Nanobody variants against a DUF2750 protein

The binder covers a mixed surface of a DUF2750 domain-containing protein from Bacillaceae: a helical face, neighboring strands that carry both acidic and hydrophobic side chains, and a loop bearing a tryptophan.

Target sequence: MNKIEIEKTMQMEPRKRYEYFIKKIVDFEEVWSLSNEKGWVTSKASDGSLMLHFWPTKEHAKLCAIKEWENSTPESIDLEDFVGNWLPGMLNDGVSISIFYNNIDSITLPINKIMEDIEEELENY

Starting nanobody sequence: QLQLVESGGGLVQAGGSMRLSCAASRNNYNLEMGWHRQAPGKQRELVAKIKHKKTDYADSVKGRFTISRDNTKNTVYLQMNSLKVEDTAVYYCAARDILDGLDYWGQGTQVTVSS

Co-folded model of the target and the binder:
Amino acid sequence: MNKIEIEKTMQMEPRKRYEYFIKKIVDFEEVWSLSNEKGWVTSKASDGSLMLHFWPTKEHAKLCAIKEWENSTPESIDLEDFVGNWLPGMLNDGVSISIFYNNIDSITLPINKIMEDIEEELENY
Amino acid sequence: QLQLVESGGGLVQAGGSMRLSCAASRNNYNLEMGWHRQAPGKQRELVAKIKHKKTDYADSVKGRFTISRDNTKNTVYLQMNSLKVEDTAVYYCAARDILDGLDYWGQGTQVTVSS
Repeated sequence: MNKIEIEKTMQMEPRKRYEYFIKKIVDFEEVWSLSNEKGWVTSKASDGSLMLHFWPTKEHAKLCAIKEWENSTPESIDLEDFVGNWLPGMLNDGVSISIFYNNIDSITLPINKIMEDIEEELENY
Repeated sequence: QLQLVESGGGLVQAGGSMRLSCAASRNNYNLEMGWHRQAPGKQRELVAKIKHKKTDYADSVKGRFTISRDNTKNTVYLQMNSLKVEDTAVYYCAARDILDGLDYWGQGTQVTVSS
């Protein structure tokens, strides 16, 4: 991934970053999150639920390993595992999802909508 | 809460193979899981663990044992090859749920390796 693409995508609007995320994870068949010694990096959503964060690439996730997350490292999740295990498990546990945080904002959508969008993108293959 | 059920133990001759299974009672996307064992008169020791894609093994089993998981079945496996008499122990499945911070243990399954 070249630096220009990374910089440009980090500056896109949240909806455009979401569209890029869906296309990229289906194309590369992987999703990225941040991990530390205790597990996966989380934050609190406005409703008090735990929130997990996902990025389209290692480089995008690494750019967010700053401040309170500086000791975290990017780790990949296979797309099959994300769709078949992570998303259903998060839905069952009431865990919120953050897509493509850029150190300013991210998009949060219902997990069922994200699952539908991934399935629609997979139909292009 | 989370329940762990081990299966697959029993009697096997030295040099043989055996696969242990550990079924979790719910989706295990958020679990660090592993196997421990306790031989008679000894302390419980870690055998293998899996956190996402990363595995770790006790030195005494490296190259002979393989931990893996099947997320569609919420199940973790321990494939034990080239078994030795000293592998005889009760094998316990263990999990740590990173969302609640609690550790969970199965009831254990006996593995006996005869010479």

All structures and binding outcomes here come from computation, and none has been measured. Numbering is sequential along each chain and follows no antibody scheme.

At the start, the binder's CDR1 loop places Asn27 and Tyr29 on the helical face. In CDR2, Lys51 and His52 meet the target's loop and strands, while Lys53 and Lys54 pair with target Asp78 and Glu75. CDR3 brings Ile98 to target Gly39 and Trp40, and Leu99 to target Leu50. Each candidate is made from the best design so far, called the parent, and compared with it.

The first candidate, Y29L in CDR1, is inferior by the score. The parent's tyrosine lies against target Asn85, Trp86, Gly89, Met90 and Asp93, and hydrogen bonds to Asp93. Leucine is hydrophobic but has neither the flat ring nor the hydroxyl, and no reliable binding pose is predicted.

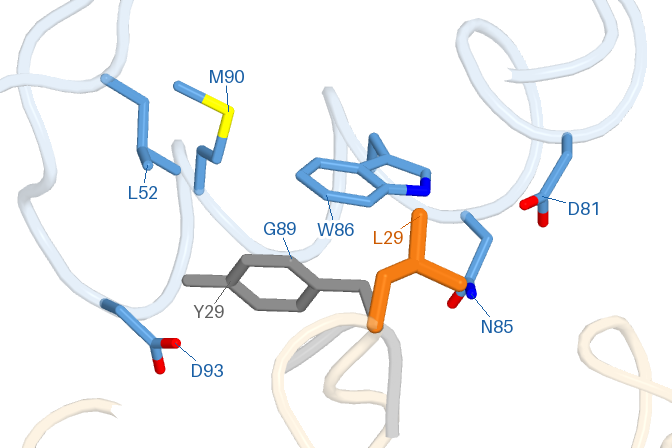
Y29L overlaid on the parent's pose, with the old side chain gray, the new one orange, and target residues including Trp86 and Asp93 blue. The close-ups each come from a single predicted structure, whose polar contacts are dashed; a bond that most other predictions lack is treated as absent in the text.

Y29V also proves inferior to the parent, and its placement is uncertain. Valine is short and branches near the backbone, so it probably cannot span the helical patch that tyrosine covers.

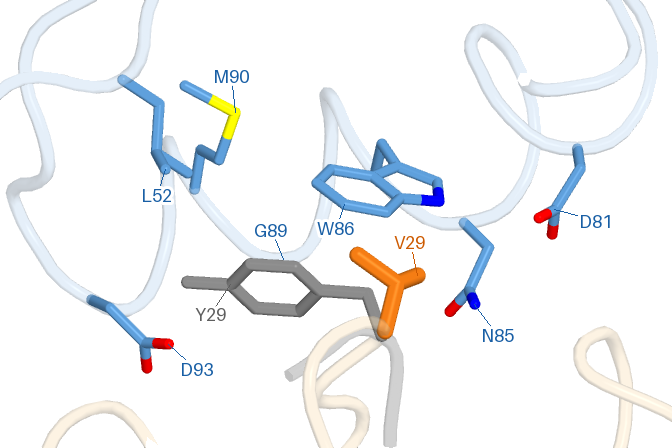
Y29V on the parent's pose, near target Trp86, Gly89 and Met90.

H52V, in CDR2, is superior by the score. Histidine touches target Trp40, Ser76 and Ile77 and hydrogen bonds to the Ser76 backbone, whereas valine keeps only the contacts with Trp40 and Ile77. Binder Lys51 gains contact with Trp40, and Lys54 loses its salt bridge to target Glu75. A compact nonpolar group may suit these hydrophobic neighbors well enough to outweigh the lost polar bonds. This candidate becomes the parent.

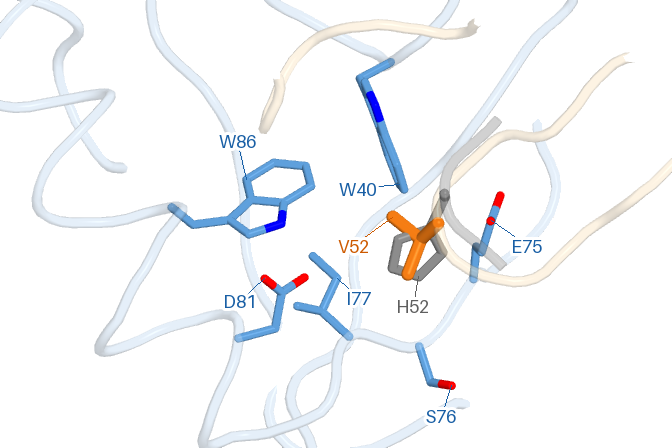
H52V beside target Trp40, Ser76 and Ile77.

On this parent, Y29V is far inferior. Tyr29 still lies along the helical face and bonds to target Asp93, and with valine in its place the binder has no dependable pose.

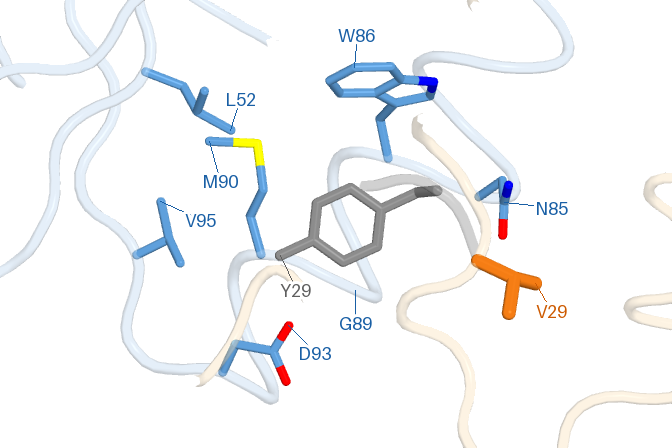
Y29V overlaid on the parent's pose, with target Asn85, Trp86 and Asp93.

K51E reverses a charge in CDR2 and is far inferior by the score. Lysine hydrogen bonds to the backbone of target Asn36 and Gly39 and rests against Trp40. The glutamate variant cannot be placed with confidence. A carboxylate cannot donate hydrogen bonds as lysine does, and nearby target Glu75 may repel it.

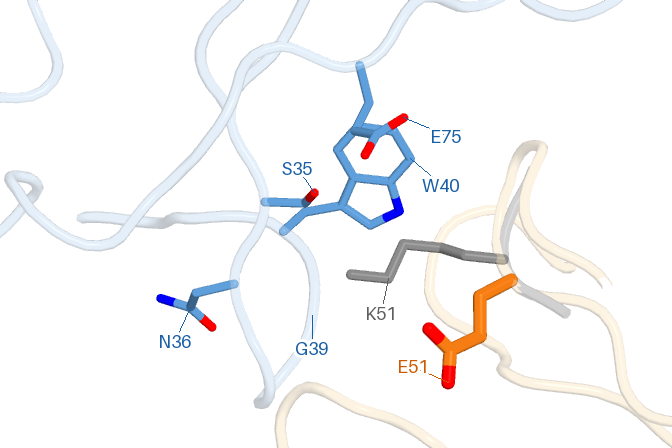
K51E with target Asn36, Gly39, Trp40 and Glu75.

The CDR1 mutation N28L gives a superior candidate. Neither asparagine nor leucine touches the target consistently, so direct contacts do not explain the gain. Binder Asn30 acquires a backbone hydrogen bond to target Trp40, which suggests an indirect effect on the shape of CDR1. Leu28 is carried forward with Val52.

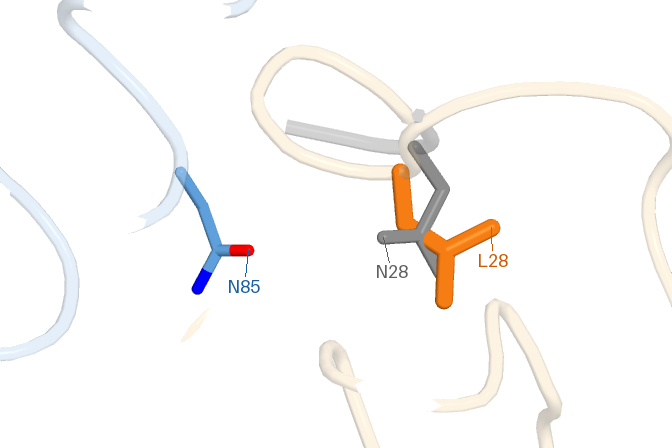
N28L with target Asn85.

Lengthening a CDR2 side chain with V52L gives an inferior result. Leucine touches the same target residues as valine does in this parent: Trp40, Ile77 and Trp86. However, binder Asn30 loses its bond to Trp40, and Lys51 loses its bond to target Asn36 and its packing against Gly39. The extra bulk may push neighboring parts of the binder out of position.

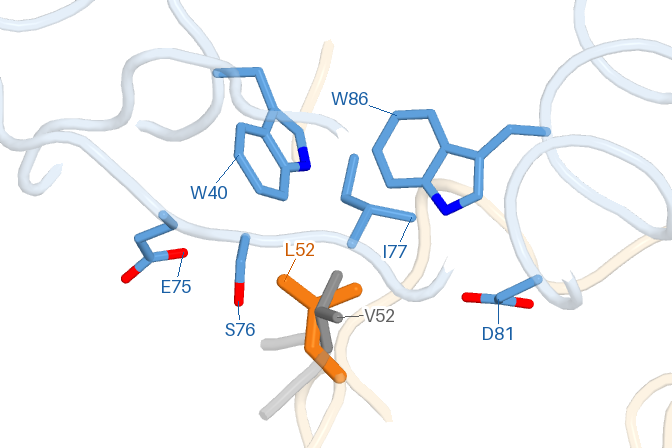
V52L among target Trp40, Ile77 and Trp86.

Y29L, now made alongside Leu28 and Val52, is far inferior by the score. The tyrosine's contacts with the helical face again give way to an uncertain pose, suggesting that hydrophobicity alone is insufficient here.

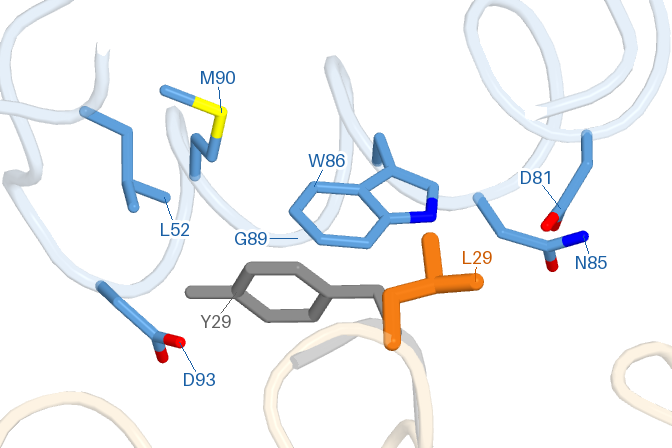
Y29L on the parent's pose, beside target Trp86, Met90 and Asp93.

In the same background, Y29V is likewise far inferior. Valine has no side-chain donor to replace the hydrogen bond to target Asp93, and no convincing pose emerges.

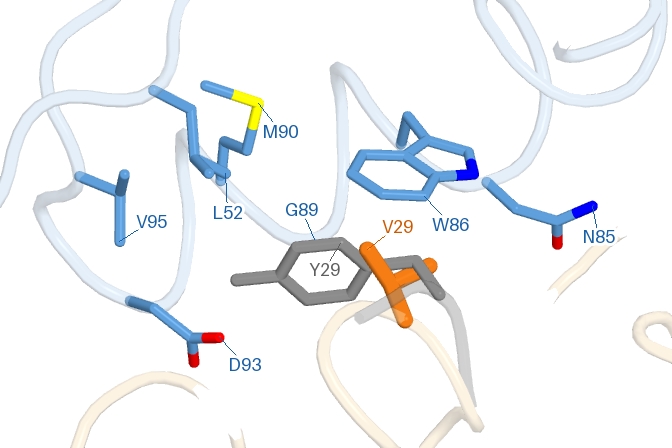
Y29V superimposed on the parent's pose, near target Gly89, Asp93 and Val95.

I98L, in CDR3, comes out superior by the score. In the parent, isoleucine contacts target Trp40, Leu50 and Leu52. Leucine instead lies against Gly39 and Trp40 and forms a backbone-to-backbone hydrogen bond with Trp40, while binder Leu99 picks up Trp40 and Leu52. Binder Lys51 trades its bonds to the target loop's backbone for a salt bridge with Glu75, and binder Asn30 loses its bond to Trp40. The two side chains are isomers, so moving the branch away from the backbone may be what lets CDR3 settle against the loop. Leu98 joins the parent.

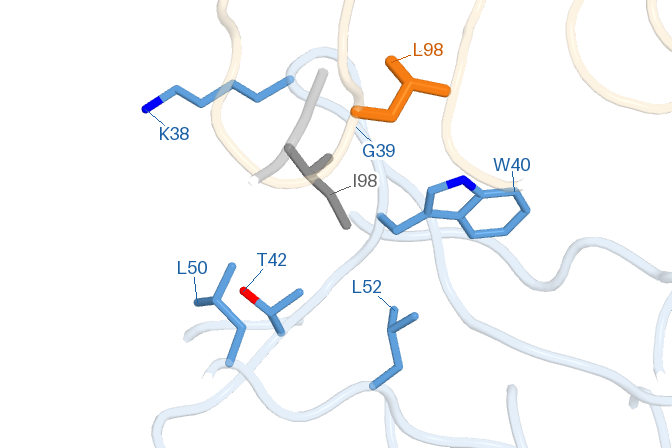
I98L with target Gly39, Trp40, Leu50 and Leu52.

Placing an aromatic ring there, L98Y, makes the candidate far inferior. Tyrosine touches target Lys38 and Gly39 but gives up both the packing and the backbone bond with Trp40. Binder Leu99 shifts from target Trp40 and Leu52 to Leu50, and the return of binder Asn30's bond to Trp40 does not compensate. The ring is probably too bulky to sit as leucine does.

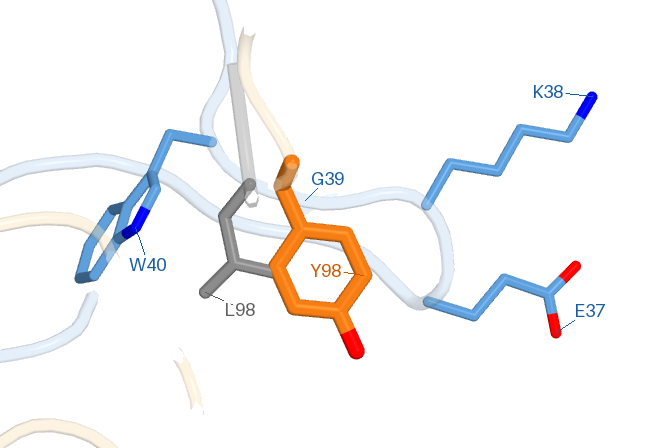
L98Y beside target Lys38, Gly39 and Trp40.

Back in CDR1, Y29R is far inferior by the score. Arginine could in principle pair with target Asp93, the tyrosine's hydrogen bond partner, yet no reliable pose is found. A flexible, charged chain seems a poor substitute for a ring lying against target Trp86, Gly89 and Met90.

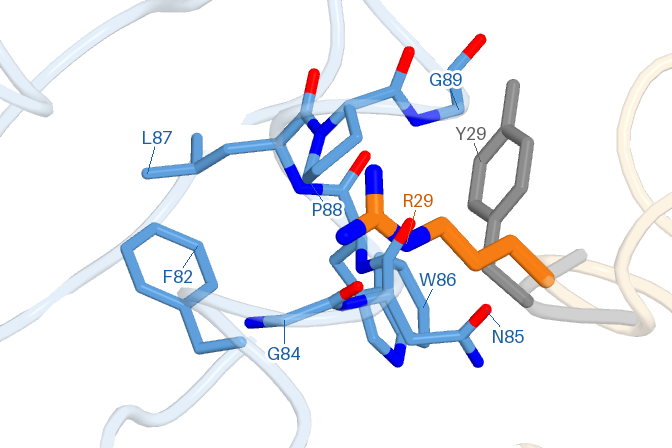
Y29R overlaid on the parent's pose, with target Asn85, Trp86 and Gly89.

Trimming the same residue with Y29A also yields a far inferior candidate, whose position on the target is unresolved. Since alanine is unlikely to clash, the result points to the loss of the tyrosine's own contacts as the cause.

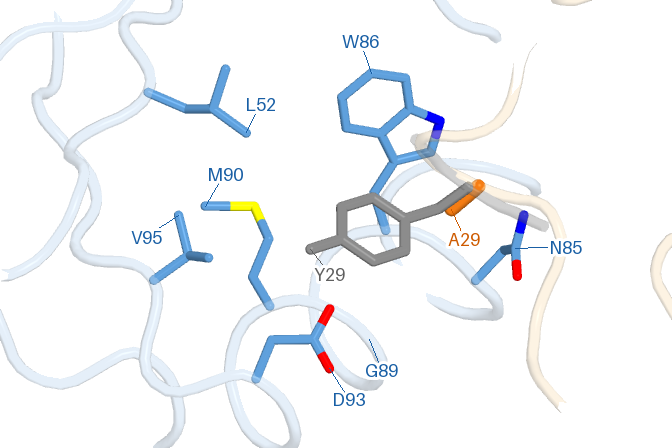
Y29A on the parent's pose, near target Trp86, Met90 and Asp93.

K51R, in CDR2, is about level with the parent. Arginine keeps the lysine's hydrogen bond to target Ser35 and salt bridge to Glu75. It loses the packing against Trp40 and Glu75, while binder Lys54 regains a salt bridge to Glu75. Either positive side chain appears to serve, and the parent retains lysine.

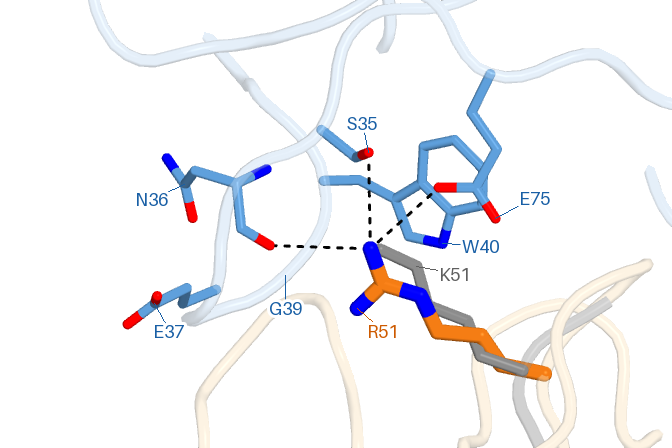
K51R with target Ser35, Trp40 and Glu75.

With N30G, in CDR1, the score is essentially unchanged. Asparagine only grazes target Trp40, and glycine brushes Trp40 and Trp86. Other contacts rearrange: binder Lys51 bonds to target Asn36 instead of Ser35, Leu98 exchanges target Gly39 for Leu50 and Leu52, and Tyr29 loses target Asn85. These shifts apparently balance, and Asn30 stays.

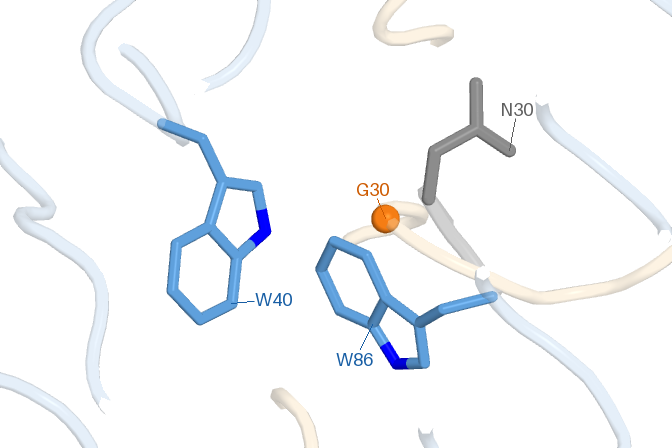
N30G near target Trp40 and Trp86.

L98D, in CDR3, is far inferior by the score. Where leucine fits against target Gly39 and Trp40, aspartate leaves the binder without a trustworthy pose. The likely reasons are lost nonpolar packing and the cost of stripping water from a charged group.

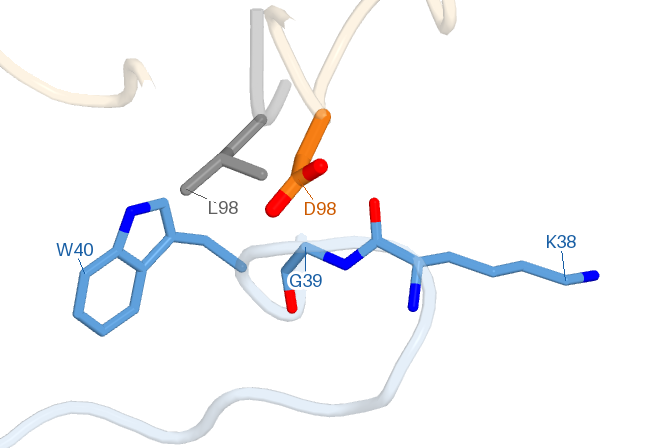
L98D overlaid on the parent's pose, with target Lys38, Gly39 and Trp40.

The best design overall carries N28L, H52V and I98L. It is far superior to the start by the score, and its interface is predicted with moderate confidence.

Final sequence: QLQLVESGGGLVQAGGSMRLSCAASRNLYNLEMGWHRQAPGKQRELVAKIKVKKTDYADSVKGRFTISRDNTKNTVYLQMNSLKVEDTAVYYCAARDLLDGLDYWGQGTQVTVSS

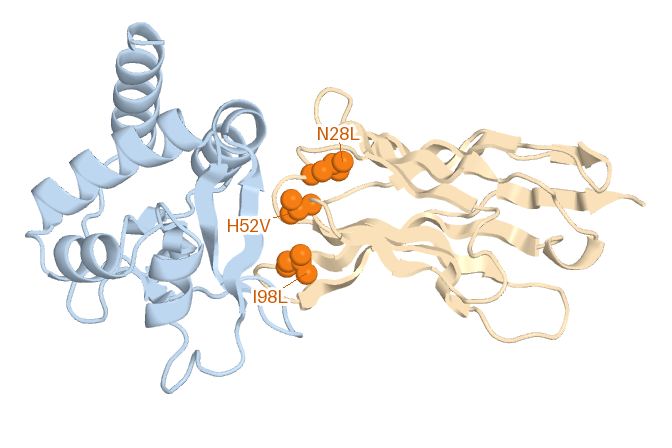
The final complex, with the target pale blue, the binder pale orange, and the side chains changed by N28L, H52V and I98L as orange spheres.

The predictions favor a binder that holds both the target's helical face and the region around its Trp40. On the helical face, they call for tyrosine at binder position 29, with a ring for packing and a hydroxyl for target Asp93. Around Trp40, they favor aliphatic side chains of particular shape: valine at binder position 52 and leucine at 98, supported by Leu99. Position 51 does best with a positive hydrogen bond donor, lysine or arginine, near target Glu75. Away from steady contact, leucine is preferred to asparagine at 28, while 30 accepts asparagine or glycine. Binder Arg26, Asn27, Lys53 and framework Asn71 add modelled polar contacts with target Asp93, Asn85, Asp78 and Asp81, respectively, though no candidate tests them. The predictions disfavor aliphatic residues or arginine at 29, negative charge at 51 or 98, and the added bulk of leucine at 52 or tyrosine at 98.